Client: My target is a NIPSNAP domain-containing protein from Pseudomonadota: MPAVVVQYVSKPRPGSSLETIMQISKEAAALWRKHGAEVSYWSVVGGEIGNLVFVVRFESFETYGRCMSAIAADPATMEWQAKRLKAGQAEWVRANTAFEIEI

The starting binder is this nanobody: QLQLVESGGGLVQAGGSLRLSCTASGSADALGWFRQGPGKEREFVAYIYGKNGKTYYADSVKGRFTISRDNAKNTLYLQMNSLKSEDTAVYYCAAMRSVLRFQFDVWGKGTRVTVSS

Predicted complex (target, then binder):
Amino acid sequence: MPAVVVQYVSKPRPGSSLETIMQISKEAAALWRKHGAEVSYWSVVGGEIGNLVFVVRFESFETYGRCMSAIAADPATMEWQAKRLKAGQAEWVRANTAFEIEI
Amino acid sequence: QLQLVESGGGLVQAGGSLRLSCTASGSADALGWFRQGPGKEREFVAYIYGKNGKTYYADSVKGRFTISRDNAKNTLYLQMNSLKSEDTAVYYCAAMRSVLRFQFDVWGKGTRVTVSS
């Protein structure tokens, strides 16, 4: 079964605080991990330099479907979204969902 | 494609009230208001989650502004009371078509609110 990843790309705003961005992102990671997801956070050092990539990984589309449904239903998700918007530290750029292709 | 059209902006005295409206041409998981004041970046004001109707507010407007939705008219409202000069901005209606994208990805053209002292 192919692994699935979701990538949330953001761009720190001018004058933003990395400490604040990291604190908010740690809360998001805890929320995803509560629902069984694997999470990693990446700083782009080539290409779109300075962008941040929040990566959620799933073993399969079945796990992806269950976790995404659980995250959407969790009241903490919308509360975290409000906190992120209040903080105004980073601009959302794009989200990608992809599955692993065996090569 | 989902379209959002704001109305109700204008000139109002400090301490006064104004109600903004936003008509949506389709459905979205969340609808909200953002604003951009002179020389400032766009900032969050409020949003409402369509699934359960729960509302969320920026601290600067909490207690003064009320977001609401009329599902039959597919119209979002922002009731703004006790207006201050710092509330002067272009107000944008925005939609999050899917909560799973975690982003307001559809935007109106905005309506201007000027609060005079």

Where do they meet?

Consultant: Mostly along the target's helical residues from Met68 to Lys86, and at its strand residues Tyr8 and Trp92. The binder's Phe34, Phe44, Tyr47, Tyr49 and Tyr56 cover the helical face, while its loop from Val99 to Phe104 reaches both helices and strands. Numbering is sequential along each chain, with no antibody scheme. All structures and binding effects here are computed rather than measured.

Client: Each round alters the incumbent, the best design so far. Is Y47S with F102S an upgrade?

Consultant: No, a predicted downgrade. Binder Tyr47 lies across target Met78, Gln81, Ala82 and Leu85, and binder Phe102 meets target Tyr8, Trp32 and Thr77. Serines probably cannot replace that aromatic packing, though the variant has no reliable modelled placement.

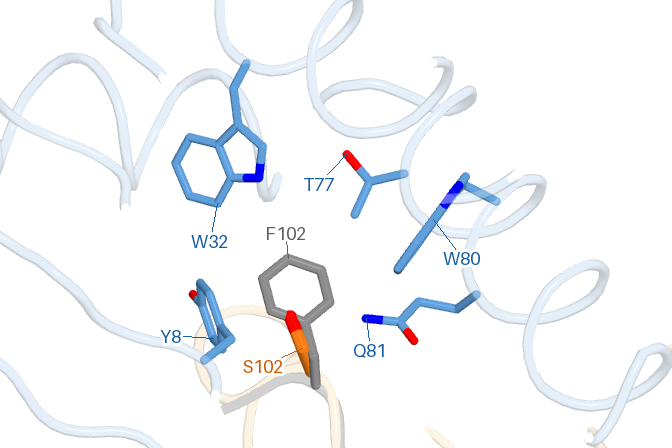
F102S, with the old side chain gray, the new one orange, and target residues including Tyr8, Trp32 and Thr77 blue. Dashes in these pictures mark polar contacts in a single prediction; some don't hold up in repeat predictions, and the text doesn't count them.

Client: How would binding shift with Y47I and K54W?

Consultant: It is predicted to weaken. Isoleucine lacks the hydroxyl through which binder Tyr47 bonds to the target's Met78 backbone, and tryptophan cannot keep binder Lys54's salt bridge to target Glu79. Either loss could matter; the new contacts are uncertain.

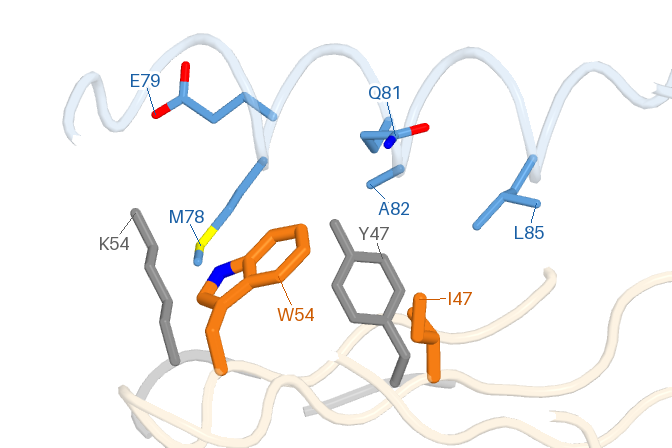
Y47I and K54W beside target Met78, Glu79 and Leu85.

Client: What is the net effect of R101H with F102V?

Consultant: A computed net loss. Binder Arg101 only grazes target Tyr8 and Trp92, so losing the neighbouring phenylalanine's packing may matter more. Without a dependable structure or separate substitutions, that remains an inference.

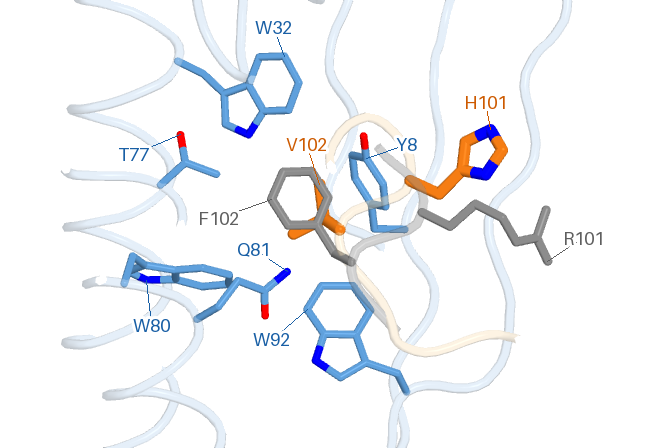
R101H and F102V near target Tyr8, Trp32 and Trp92.

Client: Do Y56D and F102Y make the binder less sticky?

Consultant: Yes, less sticky in the prediction. Binder Tyr56 rests on target Met78, Glu79 and Ala82, where aspartate might be repelled by the glutamate. The added hydroxyl at binder position 102 could also fit poorly, but neither side chain can be placed with confidence.

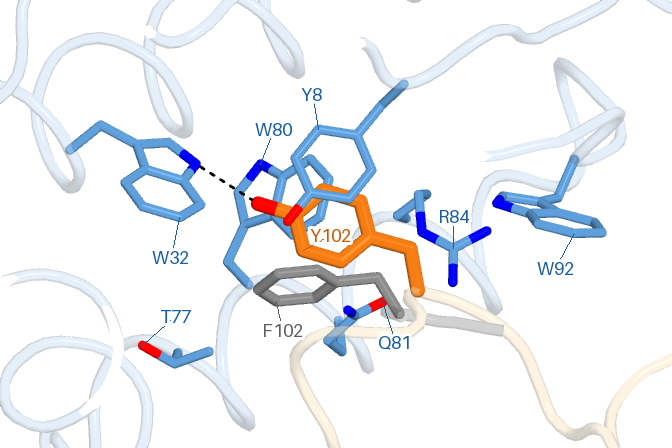
F102Y among target Tyr8, Trp32 and Trp80.

Client: Give me a call on F102G with Q103D: keep, cut, or indifferent?

Consultant: Keep; predicted binding improves, and both enter the incumbent. Binder Gly102 gives up the ring's packing but retains a backbone hydrogen bond to target Arg84. Binder Asp103 touches target Trp92, as the glutamine does, and adds a salt bridge to Arg84. The binder's Tyr47 also gains a bond to the target's Ala82 backbone. Charge pairing, glycine's flexibility, or both could be responsible.

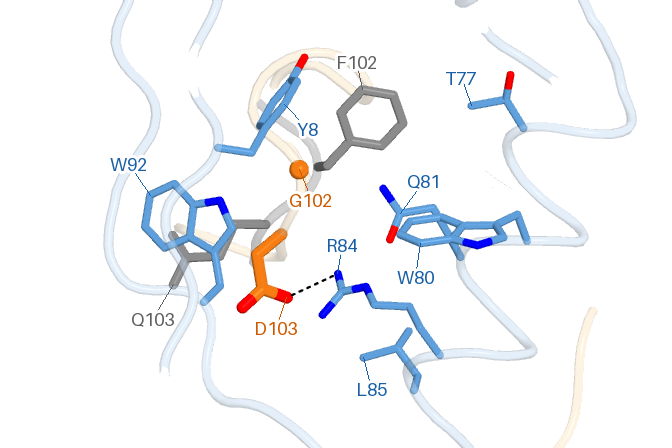
F102G and Q103D with target Tyr8, Arg84 and Trp92.

Client: Is K51Y with Y56K an upgrade?

Consultant: No, a large predicted downgrade. Binder Lys51 hardly reaches target Ala73, whereas binder Tyr56 covers part of the helical face. Lysine may suit that patch poorly, or the new tyrosine may intrude; no trustworthy arrangement emerges to settle it.

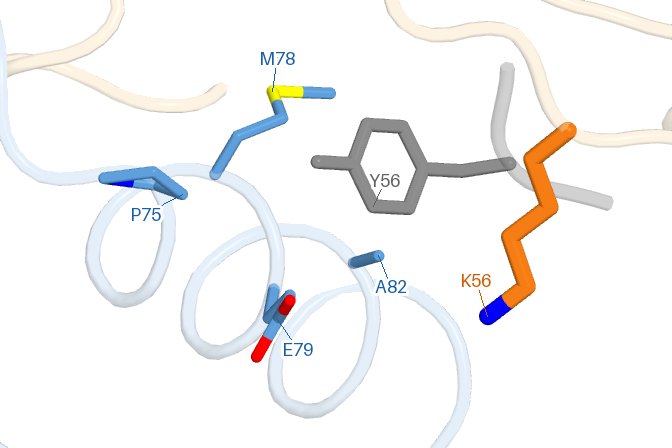
Y56K beside target Met78, Glu79 and Ala82.

Client: How would binding shift with K51R and N52D?

Consultant: It is expected to strengthen, so both carry forward. Binder Arg51 merely brushes target Ala72 and Ala73, and binder position 52 has no stable contact before or after. The contacts do not explain this gain.

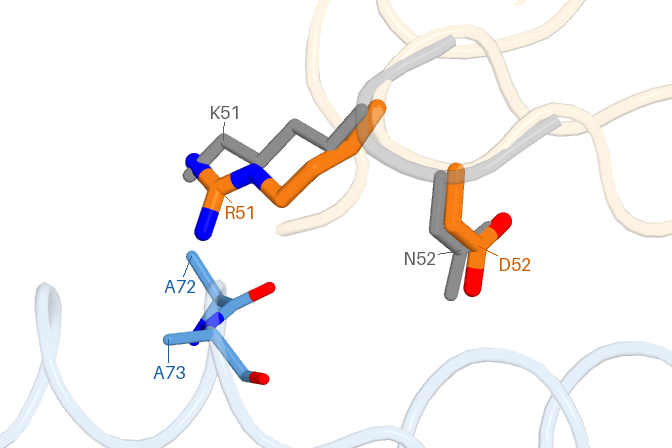
K51R and N52D near target Ala72 and Ala73.

Client: What is the net effect of Y56Q with D103I?

Consultant: A net loss in modelled binding. Binder Gln56 loses the tyrosine's packing, while Ile103 still touches target Trp92. The binder shifts, gaining contacts with target Thr77 and Met78, but its Phe34 and Phe44 leave target Leu85 and its Glu41 loses a salt bridge to target Arg13. That rearrangement may be the cost.

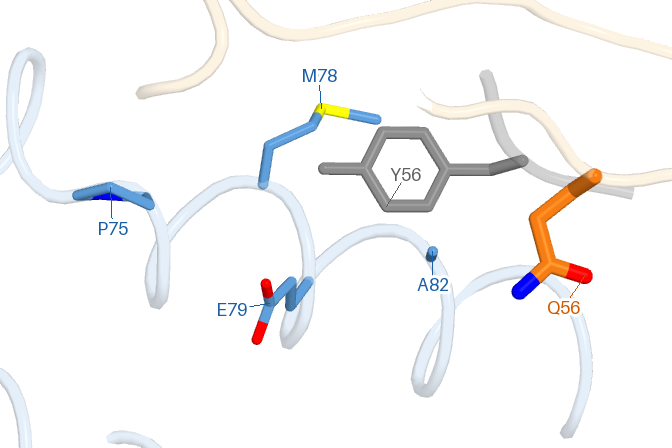
Y56Q beside target Met78, Glu79 and Ala82.

Client: Is the binder less sticky with R51M and G102D?

Consultant: Yes, far less, by prediction. Binder Arg51 is peripheral, but Gly102 bonds through its backbone to target Arg84. Aspartate there might bury a charge or strain the loop, although the complex is too uncertain to tell.

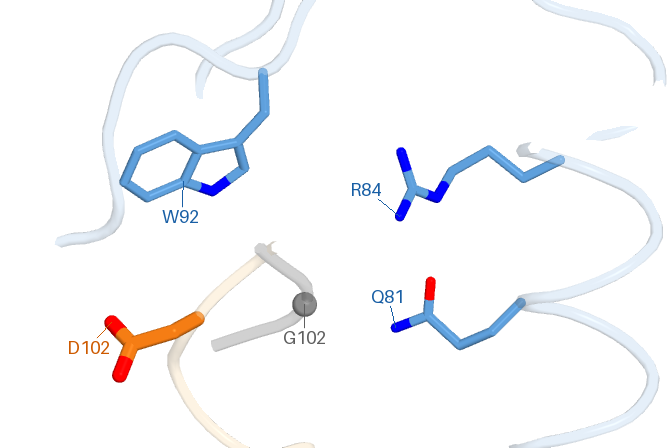
G102D near target Gln81, Arg84 and Trp92.

Client: Your call on V99M with G102L?

Consultant: Cut; computed binding worsens sharply. Binder Val99 nestles against target Ala72 and Met78, and both replaced residues make backbone hydrogen bonds to the target. Larger side chains may unseat the loop, but no credible placement confirms that.

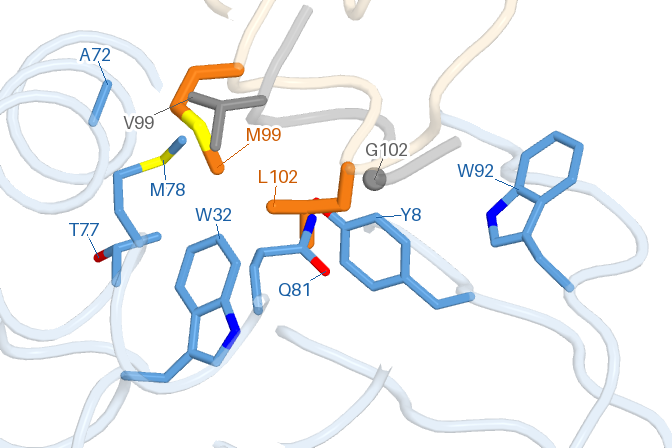
V99M and G102L amid target Tyr8, Ala72 and Met78.

Client: Is Y56Q with L100V an upgrade?

Consultant: No, more of a predicted sidegrade, so the incumbent stays. Binder Gln56 touches target Ala82 and Lys86, leaving Met78 and Glu79. Binder Val100 keeps leucine's backbone bond to target Tyr8 and its packing on Met68, Ile71 and Ala72, adding Trp32. Since Y56Q is tolerated here, D103I becomes the likelier culprit in round eight.

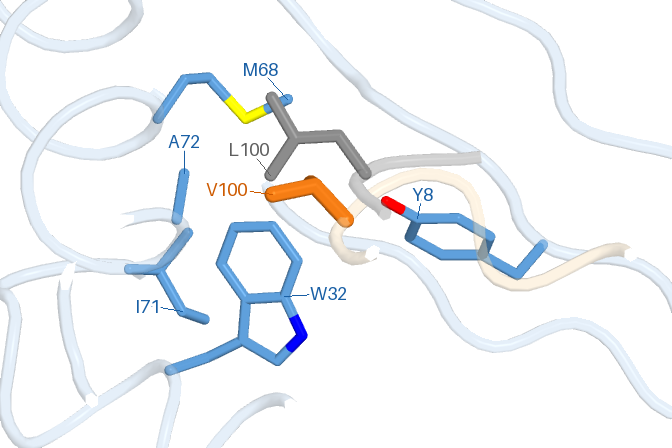
L100V among target Tyr8, Trp32, Met68 and Ile71.

Client: How would binding shift with R51K and Y56G?

Consultant: It is not expected to shift, and neither is kept. The binder loses Tyr56's packing, Arg51's glancing touch and Tyr47's hydrogen bonds, while its Ala30 and Val99 pick up target Met78 and Thr77 respectively. Those gains may compensate; the ring at position 56 appears dispensable.

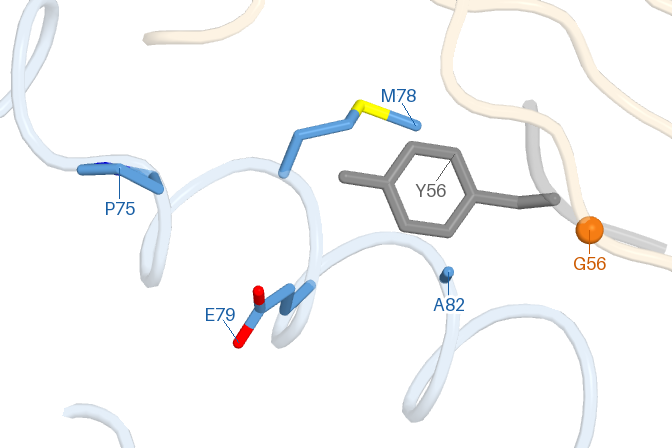
Y56G beside target Met78, Glu79 and Ala82.

Client: What is the net effect of Y56K with R101L?

Consultant: A large predicted loss. In the incumbent, Arg101 lies against target Trp92 and makes a backbone bond to it, which leucine may disturb, though the new geometry is unresolved. Both rounds containing Y56K fare very badly, so lysine there is also suspect.

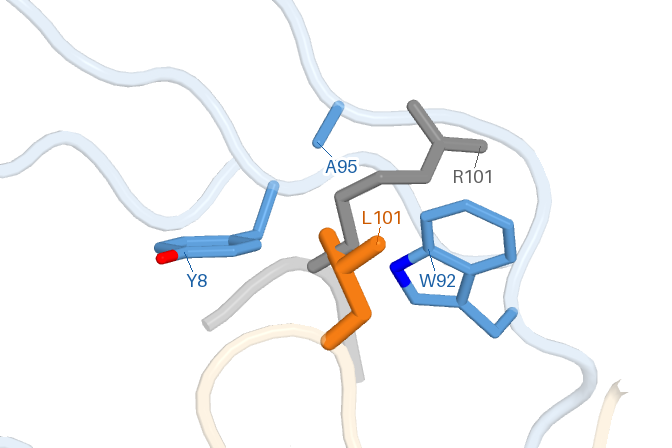
R101L near target Tyr8, Trp92 and Ala95.

Client: Do V99I and G102A leave the binder less sticky?

Consultant: Yes, less sticky as modelled. Binder Ile99 adds contact with target Thr77, Ala102 reaches target Tyr8, and Asp103 regains its intermittent salt bridge. However, position 99 loses its backbone bond to target Gln81, and Arg101 stops packing against target Trp92. Extra bulk may compromise how the loop sits.

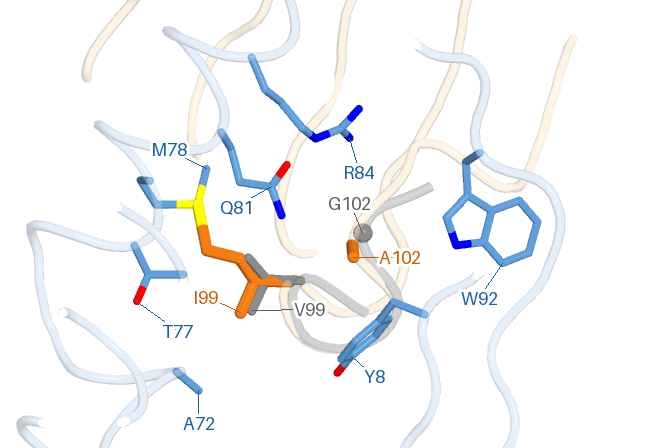
V99I and G102A with target Tyr8, Thr77 and Gln81.

Client: Keep, cut, or indifferent on Y49S with L100R?

Consultant: Keep both; predicted binding improves greatly. Binder Arg100 preserves the backbone bond to target Tyr8 and contact with Met68, trading Ile71 and Ala72 for a hydrogen bond to Ser69. Arginine's long stem and polar tip plausibly suit that mixed surface. Binder Ser49 loses tyrosine's bond to target Ala72 and only skims Met78, while binder Arg51 and Met96 settle onto target Ala72 and Gln81 respectively. Either substitution could drive the gain.

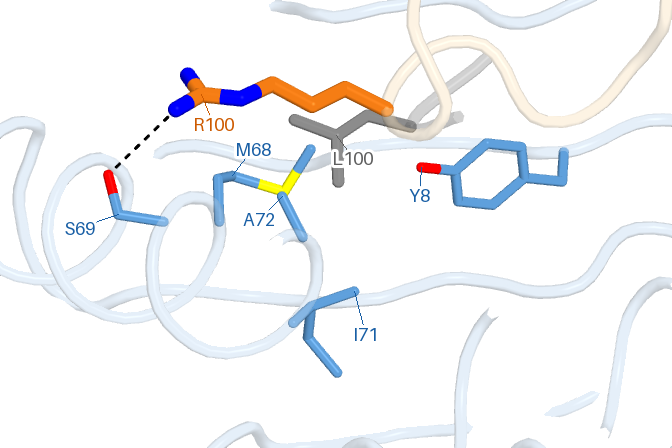
L100R beside target Tyr8, Met68 and Ser69.

Client: Is R101N with G102F an upgrade?

Consultant: No, a computed downgrade. The binder's restored Phe102 nests among target Tyr8, Trp32, Thr77 and Trp80, but its Asn101 loses arginine's packing and backbone bond with target Trp92. Filling the aromatic pocket apparently does not make up for that.

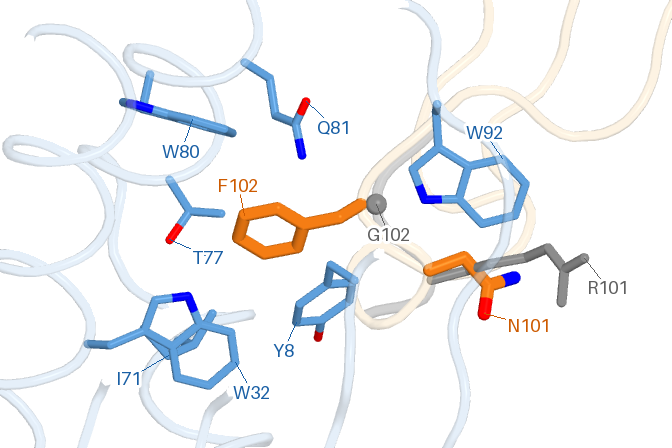
R101N and G102F among target Tyr8, Trp32, Trp80 and Trp92.

Client: How would binding shift with Y56H and G102W?

Consultant: It is predicted to weaken greatly. Binder His56 keeps target Glu79 and Ala82 but loses Met78. Binder Trp102 fills the aromatic pocket, and Arg101, though unchanged, lets go of target Trp92. This suggests that bulk at position 102 can dislodge its neighbour.

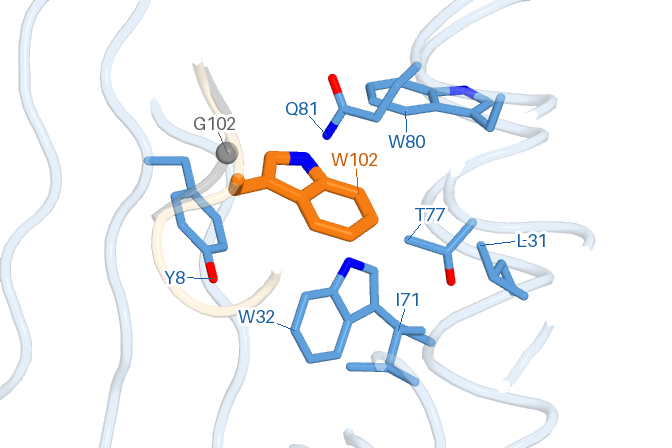
G102W among target Tyr8, Trp32 and Trp80.

Client: What is the net effect of R101D with G102F?

Consultant: A predicted net loss. Binder Phe102 occupies the pocket but lacks glycine's backbone bond to target Gln81. The binder's Asp101 scarcely reaches target Trp92, and its Arg51 slips off target Ala72. Again, the added packing seems outweighed by losses around it.

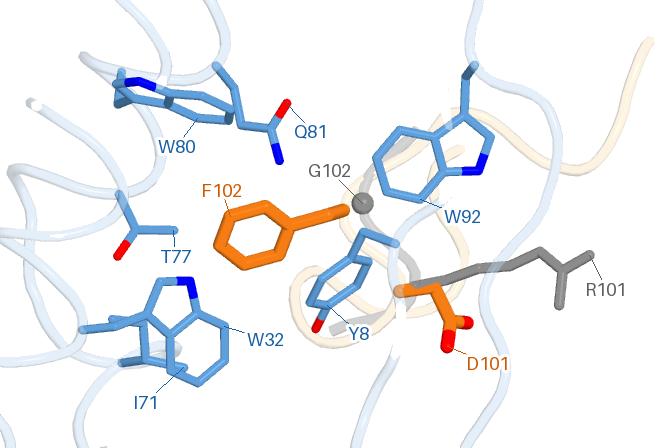
R101D and G102F near target Tyr8, Gln81 and Trp92.

Client: Which design comes out best overall?

Consultant: The one carrying Y49S, K51R, N52D, L100R, F102G and Q103D. It is predicted to bind far better than the start, with a confidently modelled interface.

Its sequence is: QLQLVESGGGLVQAGGSLRLSCTASGSADALGWFRQGPGKEREFVAYISGRDGKTYYADSVKGRFTISRDNAKNTLYLQMNSLKSEDTAVYYCAAMRSVRRGDFDVWGKGTRVTVSS

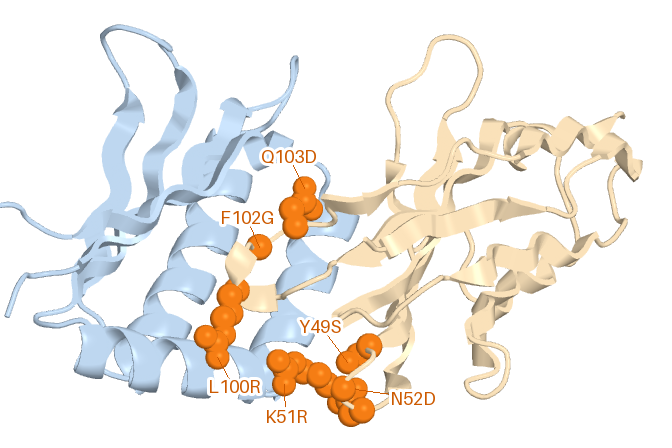
The whole final complex, with the target pale blue, the binder pale orange, and side chains that differ from the start as orange spheres.

Client: So what does this target want from a binder?

Consultant: The predictions favor hydrophobic cover for the helical face: binder Tyr47 across target Met78 and Ala82, with its hydroxyl bonding to their backbones, binder Phe34, Phe44 and Phe104 around target Leu85, and a compact Val99 against target Ala72 and Met78.

In the binder's loop, they favor backbone hydrogen bonds and well-placed polar groups: Arg100 reaching target Ser69, Arg101 lying on target Trp92, glycine at 102, and Asp103 paired with target Arg84. The binder's Ser49, Arg51 and Asp52 accompany gains too, though paired substitutions leave individual credit uncertain.

They argue against shrinking binder Tyr47, replacing Arg101, or putting lysine or aspartate at position 56, where glutamine and glycine can be tolerated. They also favor leaving Gly102 small: every variant that enlarges it fares worse, even when it fills the target's aromatic pocket.